# Exploring a minibinder for a MaoC family dehydratase

The target is a MaoC family dehydratase, or possibly one domain of it, from an Alphaproteobacteria bacterium.

Target sequence: MSILHFEDFTVGRVFPCGPYTVSKDEIFEFAREFDPQPHHLDEEAASKSMLKGLSASGWHVCAIAMRMIADDILNKAASRGGVGTHDVRWIKPVRPGDTLRLEVEVSETSEPRSKPEFGFVTIQIRMFNAHEQVAQLSMIPIIAKRGSA

Starting binder, 80 residues: GFEEEAERLLESADRQGEEILRTAGSALEAADRISALYRSLKAQLRAAAGSNDEDFGKADLRAFDFLKRNEEEIEEQDRQ

Backbone model:
Amino acid sequence: MSILHFEDFTVGRVFPCGPYTVSKDEIFEFAREFDPQPHHLDEEAASKSMLKGLSASGWHVCAIAMRMIADDILNKAASRGGVGTHDVRWIKPVRPGDTLRLEVEVSETSEPRSKPEFGFVTIQIRMFNAHEQVAQLSMIPIIAKRGSA
Amino acid sequence: GFEEEAERLLESADRQGEEILRTAGSALEAADRISALYRSLKAQLRAAAGSNDEDFGKADLRAFDFLKRNEEEIEEQDRQ
């Protein structure tokens, strides 16, 4: 199976990712470790909060996005890391039982002069449950050019 | 309504997708053309849904399913 290289990430290309189903147990596990706020750990507290029910930490949502991107795009590419993530927006709560999917669009590419063997690929990530968009973020993977490795 | 128009749009997109998969000279060309078709299909399905939230969600899911099955076919063809 051929590996995607920088030249394969053309502006406008869209990758589908997922599905990924979120369990209640993983919401508790993530929150306990990394974001132990009551509205991610306690269903009663969550029901009385502005979230109006148990929901995943926003950082858990980002981790799920990364898992789907790794599985469906970057593990099939000459990925060499990333330079950052930005413009993270948590639009709707992610609930136990939600099945999530991503629409990942290449919005920009660039070639650093100091490292000609790689390129930077800016991807726009839109995350959906069964009904609507729940999150949005950008990432900038570093992808090797064909022939450089 | 929405369901009838969506079915018509999806049938047209499927025919166009099949033509792309048959005539593209490379996996990269197929992927780029499928992505462009996907964006057009998504816009058309959303327009058919209008301001109805349930139909809007269905439009997005149907466009996603279209993209996913064509990307899987590109991968399958590239594997051979």

The target's site centers on an exposed strand running from Gly12 to Cys17, with Arg101, Glu103 and Arg126 on strands nearby. The binder meets it with its second and third helices.

Nothing here is measured: all structures and binding outcomes are computed predictions. Each round alters the best design so far, the incumbent, and is judged against it. Replaced residues always belong to the binder, and their contact partners to the target.

## Round 1: Leu61 to Ile, Leu67 to Ala

On helix 3, Leu61 rests against target Arg101, and Leu67 against Val14 and Pro16. Do these replacements make a better or a worse binder?

Result: A far worse one, by prediction, with no reliable placement on the target. Alanine may leave a hydrophobic gap, and isoleucine branches closer to the backbone, but their effects cannot be separated.

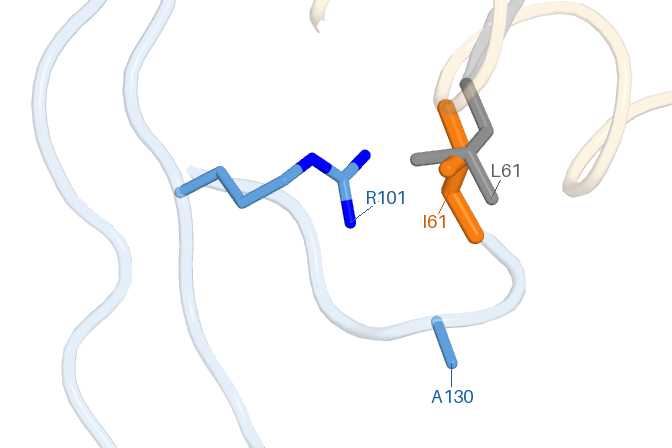
Leu61 to Ile near Arg101 and Ala130, with the old side chain gray, the new one orange and target residues blue. These views use one predicted model apiece and draw its polar contacts as dashes; the discussion ignores those that don't recur across predictions.

## Round 2: Leu28 to Met, Glu71 to Phe

Leu28, on helix 2, touches target Asp8, while Glu71, on helix 3, touches Pro16. Is this variant stronger or weaker than the incumbent?

Result: Much weaker in the model, and its position is uncertain. Either the longer methionine or the bulky ring could disturb the fit.

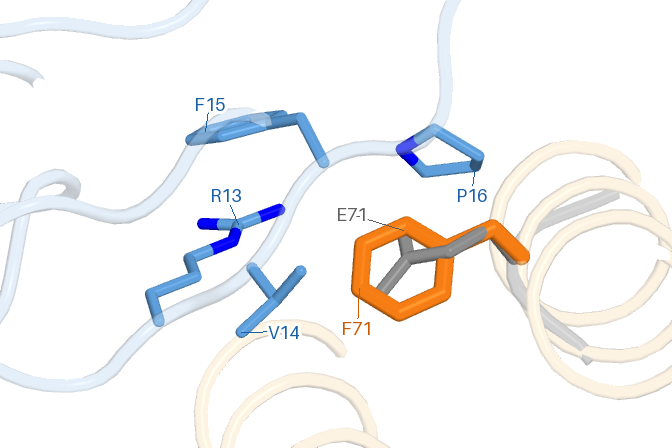
Glu71 to Phe near target Val14, Phe15 and Pro16.

## Round 3: Leu28 to Asn, Arg79 to Trp

Leu28 lies against target Asp8, and Arg79, ending helix 3, only grazes Met1. A colleague expects poorer binding from this pair; do you agree?

Result: Predicted binding is comparable, so the incumbent stays. Asn28 still touches Asp8 and hydrogen-bonds to it and Arg13, while Trp79 finds no lasting partner. The new bonds may merely repay the cost of taking polar groups out of water.

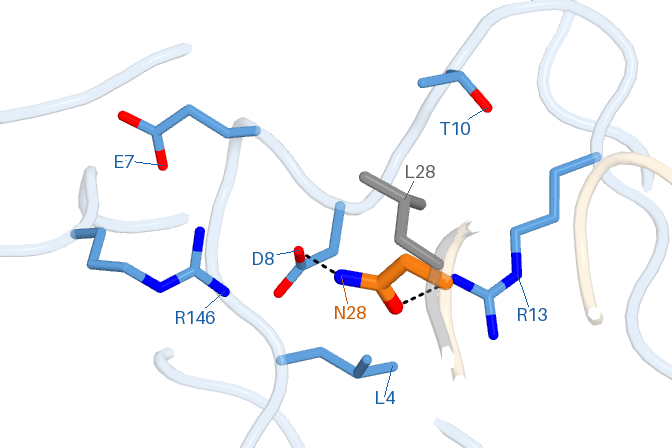
Leu28 to Asn near target Asp8, Thr10 and Arg13.

## Round 4: Asp32 to Tyr

Asp32, on helix 2, hydrogen-bonds to target Thr10. Does tyrosine improve or worsen the binder?

Result: It worsens predicted binding greatly, leaving no dependable pose. Tyrosine can hydrogen-bond too, but its hydroxyl sits beyond a rigid ring that is probably too large here.

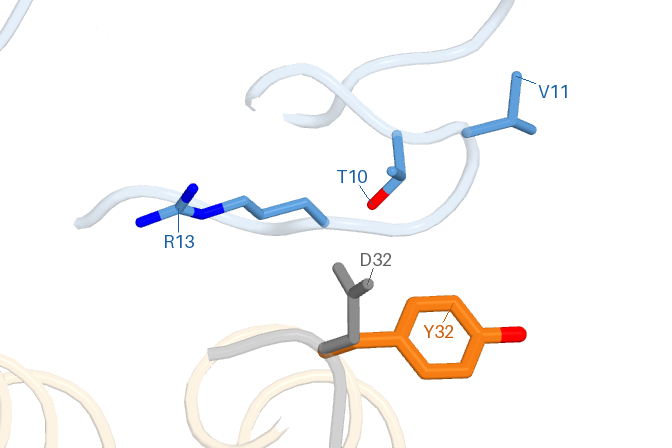
Asp32 to Tyr near target Thr10, Val11 and Arg13.

## Round 5: Ala31 to Met

Ala31, on helix 2, sits against target Arg13. Is the methionine variant stronger or weaker?

Result: Far weaker, as computed, with no trustworthy docking. The helix likely passes too close to Arg13 to admit a long side chain.

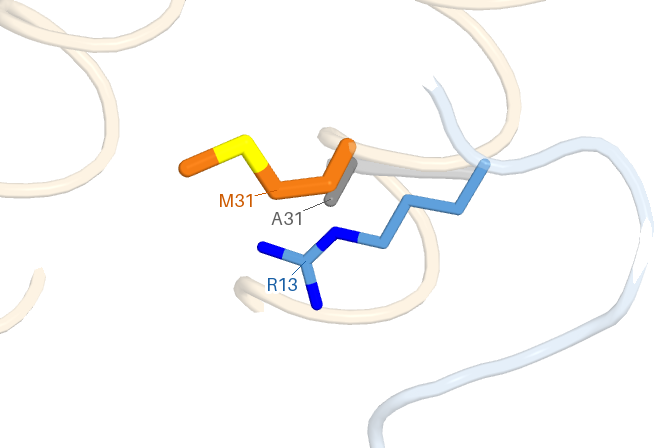
Ala31 to Met beside target Arg13.

## Round 6: Arg39 to Leu, Leu61 to Trp, Glu75 to Asp

Arg39, on helix 2, touches target Gly12 and hydrogen-bonds to its backbone. On helix 3, Leu61 contacts Arg101 and Glu75 forms a salt bridge with Lys76. Would your colleague be right to expect poorer binding?

Result: Yes, predicted binding is much poorer, and the complex is unresolved. Leucine's side chain cannot hydrogen-bond, tryptophan adds bulk and aspartate has less reach; any could be responsible.

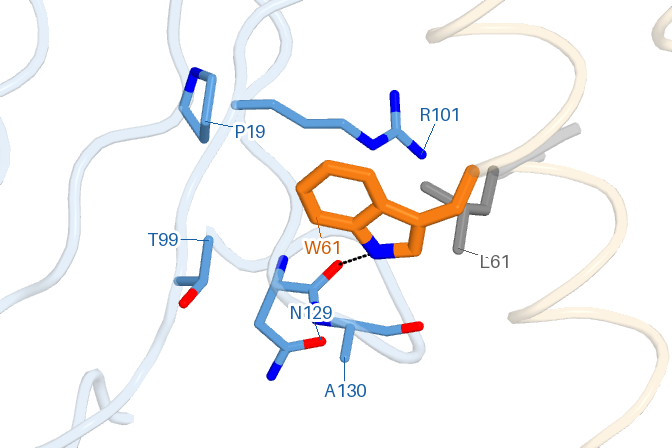
Leu61 to Trp near target Pro19, Arg101 and Ala130.

## Round 7: Leu67 to Ala, Glu71 to Leu

Both old residues touch target Pro16, and Leu67 also covers Val14. Is the new binder better or worse?

Result: Far worse in the prediction, without a credible pose. Both variants carrying Ala67 fare badly, suggesting that this patch needs covering, although neither isolates that replacement.

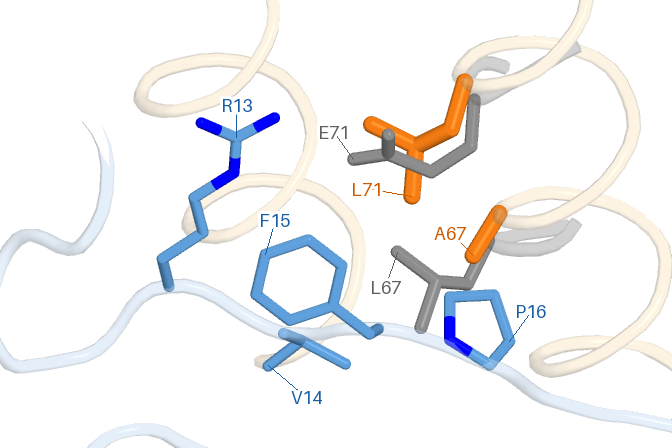
Glu71 to Leu and Leu67 to Ala near target Val14 and Pro16.

## Round 8: Asp32 to Gln, Tyr38 to Phe, Arg39 to His

Along helix 2, Asp32 hydrogen-bonds to target Thr10 and Arg39 to the Gly12 backbone. Tyr38 lies against Val14 and Glu103, hydrogen-bonding to the latter. Is this variant stronger or weaker?

Result: Stronger by prediction, and all three replacements enter the incumbent. Gln32 keeps the Thr10 bond, and Phe38 keeps the packing without the hydroxyl. His39 leaves Gly12 to touch Val14 and hydrogen-bond to Glu105. This round alone cannot assign the credit.

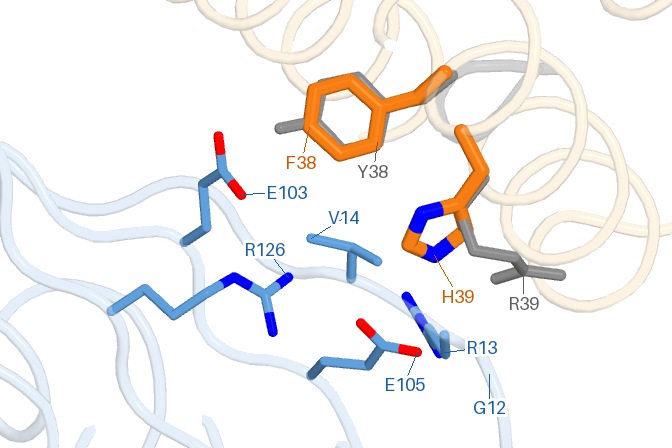
Arg39 to His and Tyr38 to Phe near target Gly12, Val14, Glu103 and Glu105.

## Round 9: Leu61 to Phe, Phe64 to Val, Leu67 to Met

These helix 3 residues form a hydrophobic row: Leu61 meets target Arg101, Phe64 meets Arg101 and Pro16, and Leu67 meets Pro16 and Val14. Is your colleague right to suspect weaker binding?

Result: Yes, modelled binding is far weaker, with no secure placement. All three positions remain hydrophobic, so shape presumably matters as well as greasiness.

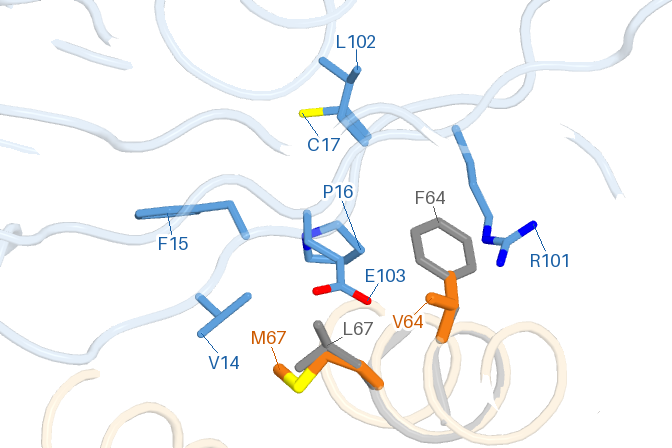
Phe64 to Val and Leu67 to Met, laid onto the incumbent's pose, near target Val14, Pro16 and Arg101.

## Round 10: Phe64 to Asp

Phe64 spans target Pro16 and Arg101. Does aspartate make a better or a worse binder?

Result: A much worse one, as predicted, with no convincing pose. Any attraction to Arg101 apparently cannot replace a broad ring, and nearby target Glu103 may repel the new charge.

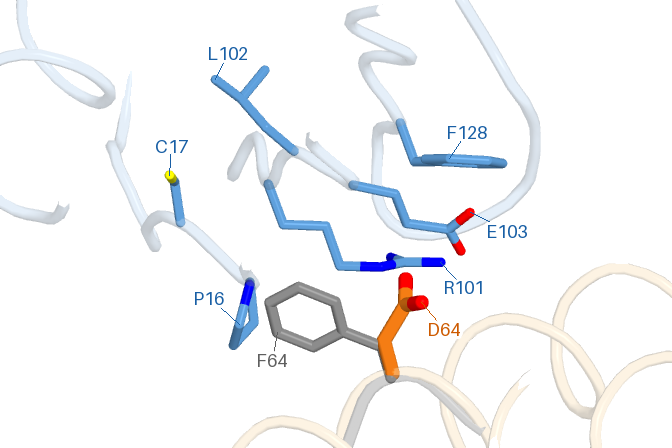
Phe64 to Asp, laid onto the incumbent's pose, near target Pro16, Arg101 and Glu103.

## Round 11: Phe38 to Tyr, Asp60 to Glu

Phe38 contacts target Val14 and Glu103, while Asp60, on helix 3, only brushes Arg101 and Phe128. Is this variant stronger or weaker?

Result: Far weaker, the calculation says. Yet Tyr38 keeps the packing and regains its Glu103 hydrogen bond, and Glu60 settles against Phe128. The contacts do not explain the drop.

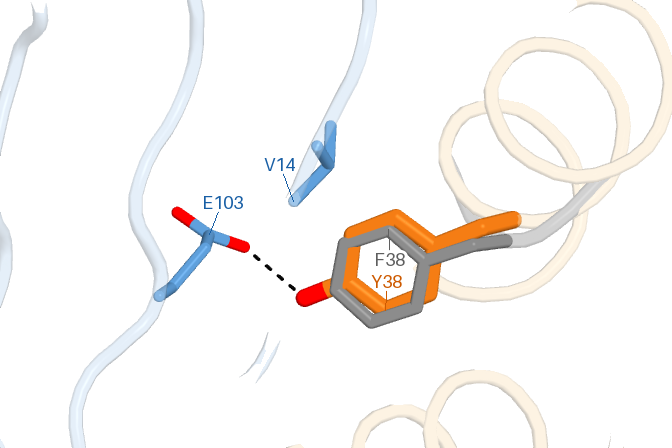
Phe38 to Tyr beside target Val14 and Glu103.

## Round 12: Asp60 to Pro

Asp60 makes only glancing contact with target Arg101 and Phe128. Your colleague expects proline to weaken binding; what do you think?

Result: The prediction agrees, by a wide margin. Pro60 touches Phe128, and binder Leu61 trades Arg101 for target Phe128 and His131. Binder Ser35 loses its packing against Val14, while His39 gains a hydrogen bond to the Gly12 backbone. Proline, lacking a backbone NH, may distort helix 3 and shift the interface.

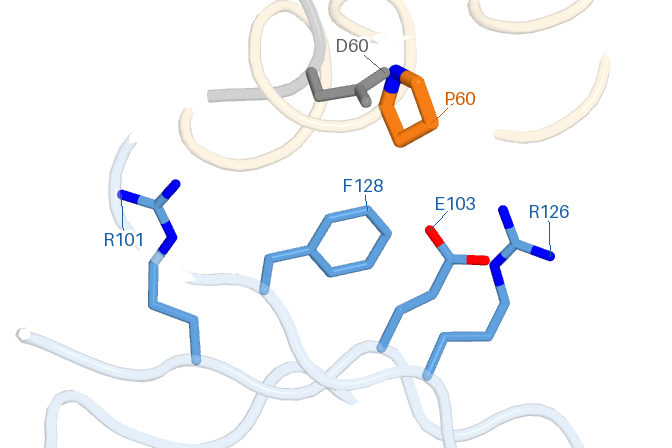
Asp60 to Pro near target Arg101, Arg126 and Phe128.

## Round 13: Ala31 to Ser, Phe64 to Trp

Ala31 touches target Arg13, and Phe64 lies across Pro16 and Arg101. Do these replacements yield a better or a worse binder?

Result: A better one, by prediction, and both join the incumbent. Ser31 stays small and adds a hydrogen bond to Arg13. Trp64 keeps the old packing, reaches Gly18 and hydrogen-bonds to the Leu102 backbone, which phenylalanine's ring cannot do. Either replacement could supply the gain, which comes despite binder His39 losing its Glu105 bond.

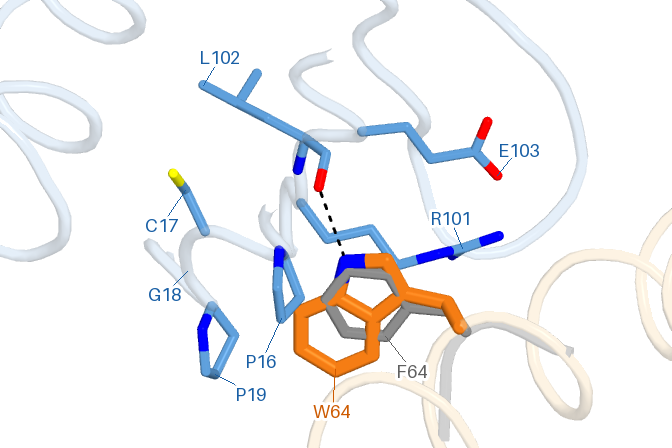
Phe64 to Trp near target Pro16, Gly18, Arg101 and Leu102.

## Round 14: Asp60 to Leu, Leu67 to Ile

Asp60 now rests against target Phe128, and Leu67 still covers Val14 and Pro16. Is this variant stronger or weaker?

Result: Much weaker as modelled, with no clear binding position. Isoleucine may fit the patch poorly, or the helix may miss its aspartate; the pair leaves this open.

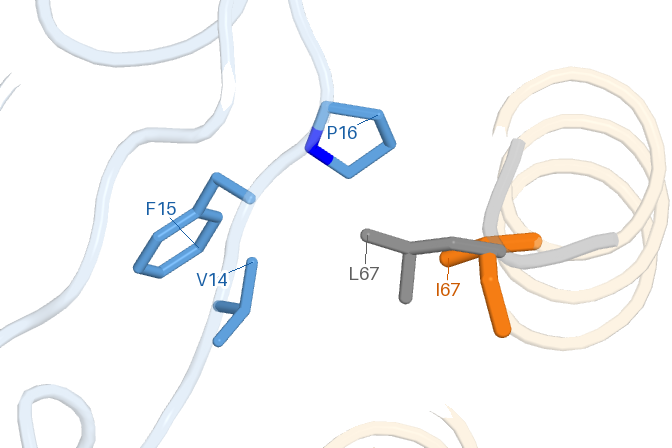
Leu67 to Ile near target Val14, Phe15 and Pro16.

## Round 15: Gln32 to Asp, Phe38 to Tyr, Trp64 to Phe

Gln32 hydrogen-bonds to target Thr10, and Phe38 touches Val14 and Glu103. Trp64 contacts Pro16, Gly18 and Arg101 and bonds to the Leu102 backbone. Would you share your colleague's expectation of poorer binding?

Result: Computed binding is indeed far poorer, and no pose is reliable. All three residues suit the starting pose, so their value may depend on their neighbors, here including binder Ser31 and His39.

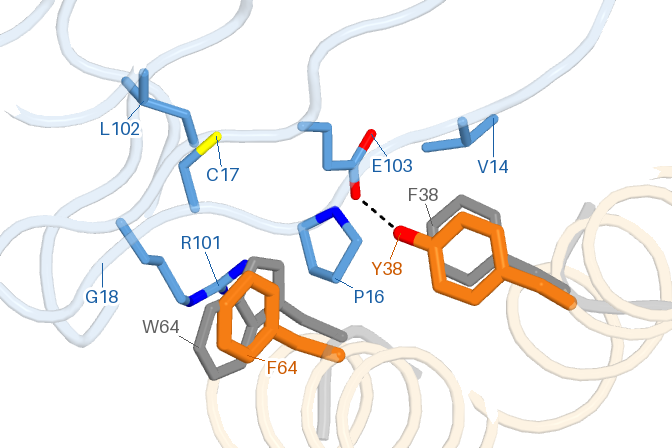
Trp64 to Phe and Phe38 to Tyr near target Val14, Pro16, Leu102 and Glu103.

## Round 16: Lys42 to Gln, Trp64 to Ile

Lys42, on helix 2, forms a salt bridge with target Glu103 but sits near the like-charged Arg126. Trp64 spans Pro16, Gly18 and Arg101 and bonds to Leu102. Is the new binder better or worse?

Result: Far worse by prediction, with its placement in doubt. Glutamine would remove the salt bridge along with the repulsion, and isoleucine lacks both ring and hydrogen-bond donor. Either loss could matter.

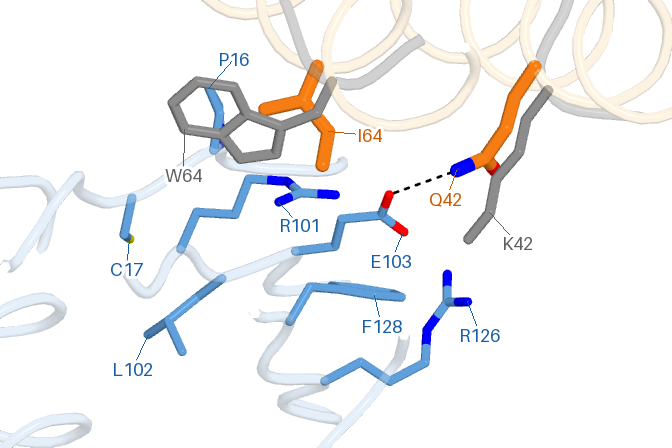
Trp64 to Ile and Lys42 to Gln near target Pro16, Arg101, Glu103 and Arg126.

## Round 17: Lys68 to Met

Lys68, on helix 3, lies along target Pro16 and hydrogen-bonds to the Gly18 backbone. Is the methionine variant stronger or weaker?

Result: Weaker in the model. Met68 preserves the Pro16 contact but loses the hydrogen bond, suggesting that lysine's charged tip contributes as well as its hydrocarbon stem.

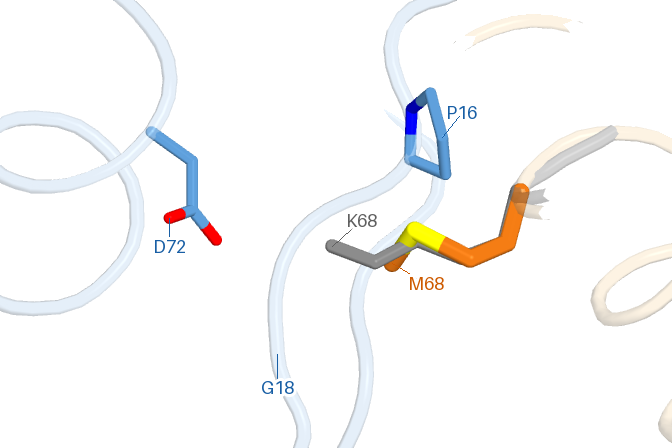
Lys68 to Met near target Pro16, Gly18 and Asp72.

## Round 18: Phe38 to Tyr

Phe38 sits against target Val14 and Glu103. Is your colleague right that adding a hydroxyl, with nothing else changed, weakens binding?

Result: Yes, predicted binding is weaker, even though Tyr38 keeps both contacts and hydrogen-bonds to Glu103. Perhaps that bond does not repay the hydroxyl's loss of water. This supports a role for Phe38 in the gain of round 8.

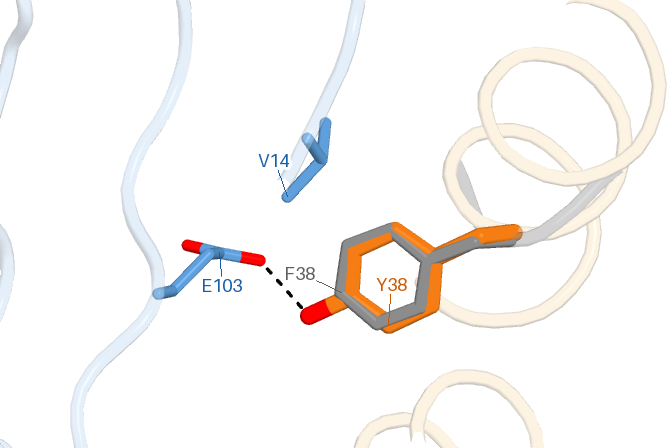
Phe38 to Tyr next to target Val14 and Glu103.

## Round 19: His39 to Arg

His39 now touches only target Val14. Does arginine make a better or a worse binder?

Result: A better one, as computed, and it becomes the incumbent. Arg39 gives up Val14 and restores the hydrogen bond to the Gly12 backbone, which its long, flexible side chain may reach more comfortably. Histidine may therefore have been a passenger in round 8.

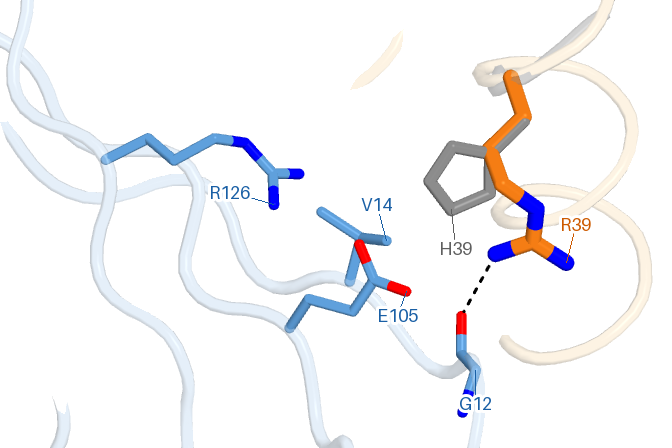
His39 to Arg near target Gly12, Val14 and Glu105.

## What this target wants from a binder

The best design comes from round 19: GFEEEAERLLESADRQGEEILRTAGSALEASQRISALFRSLKAQLRAAAGSNDEDFGKADLRAWDFLKRNEEEIEEQDRQ

It differs from the start by Ala31 to Ser, Asp32 to Gln, Tyr38 to Phe and Phe64 to Trp. It is predicted to bind far better, with a confidently modelled interface.

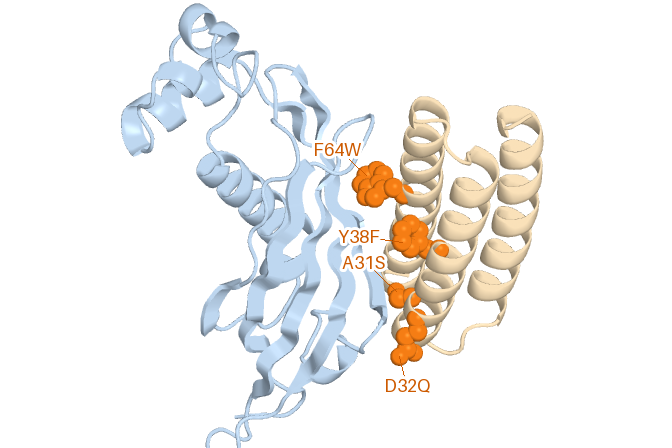
The whole final complex, with the target pale blue, the binder pale orange and side chains that differ from the start as orange spheres.

The predictions favor hydrophobic cover for target Val14 and Pro16, supplied by binder Phe38, Trp64 and Leu67, with Leu61 against Arg101. Position 64 appears to need a large aromatic ring, and position 38 prefers phenylalanine to tyrosine. The case for the leucines is less direct, since they are only ever replaced alongside other residues.

Around this core, the predictions favor hydrogen bonds to the target's backbone: Arg39 to Gly12 and Lys68 to Gly18, each tested alone, plus Trp64 to Leu102 and the untested Ser35 to Val14. They also favor a small residue at binder position 31, facing Arg13, and a polar, nonaromatic one at 32, facing Thr10. Salt bridges from binder Lys42 to Glu103 and Glu75 to Lys76 persist, though neither is tested alone.

The models argue against bulk at binder positions 31 and 32, a small charged residue at 64 and proline at 60. They also caution against adding a hydrogen bond for its own sake: tyrosine at 38 makes one and still lowers predicted binding.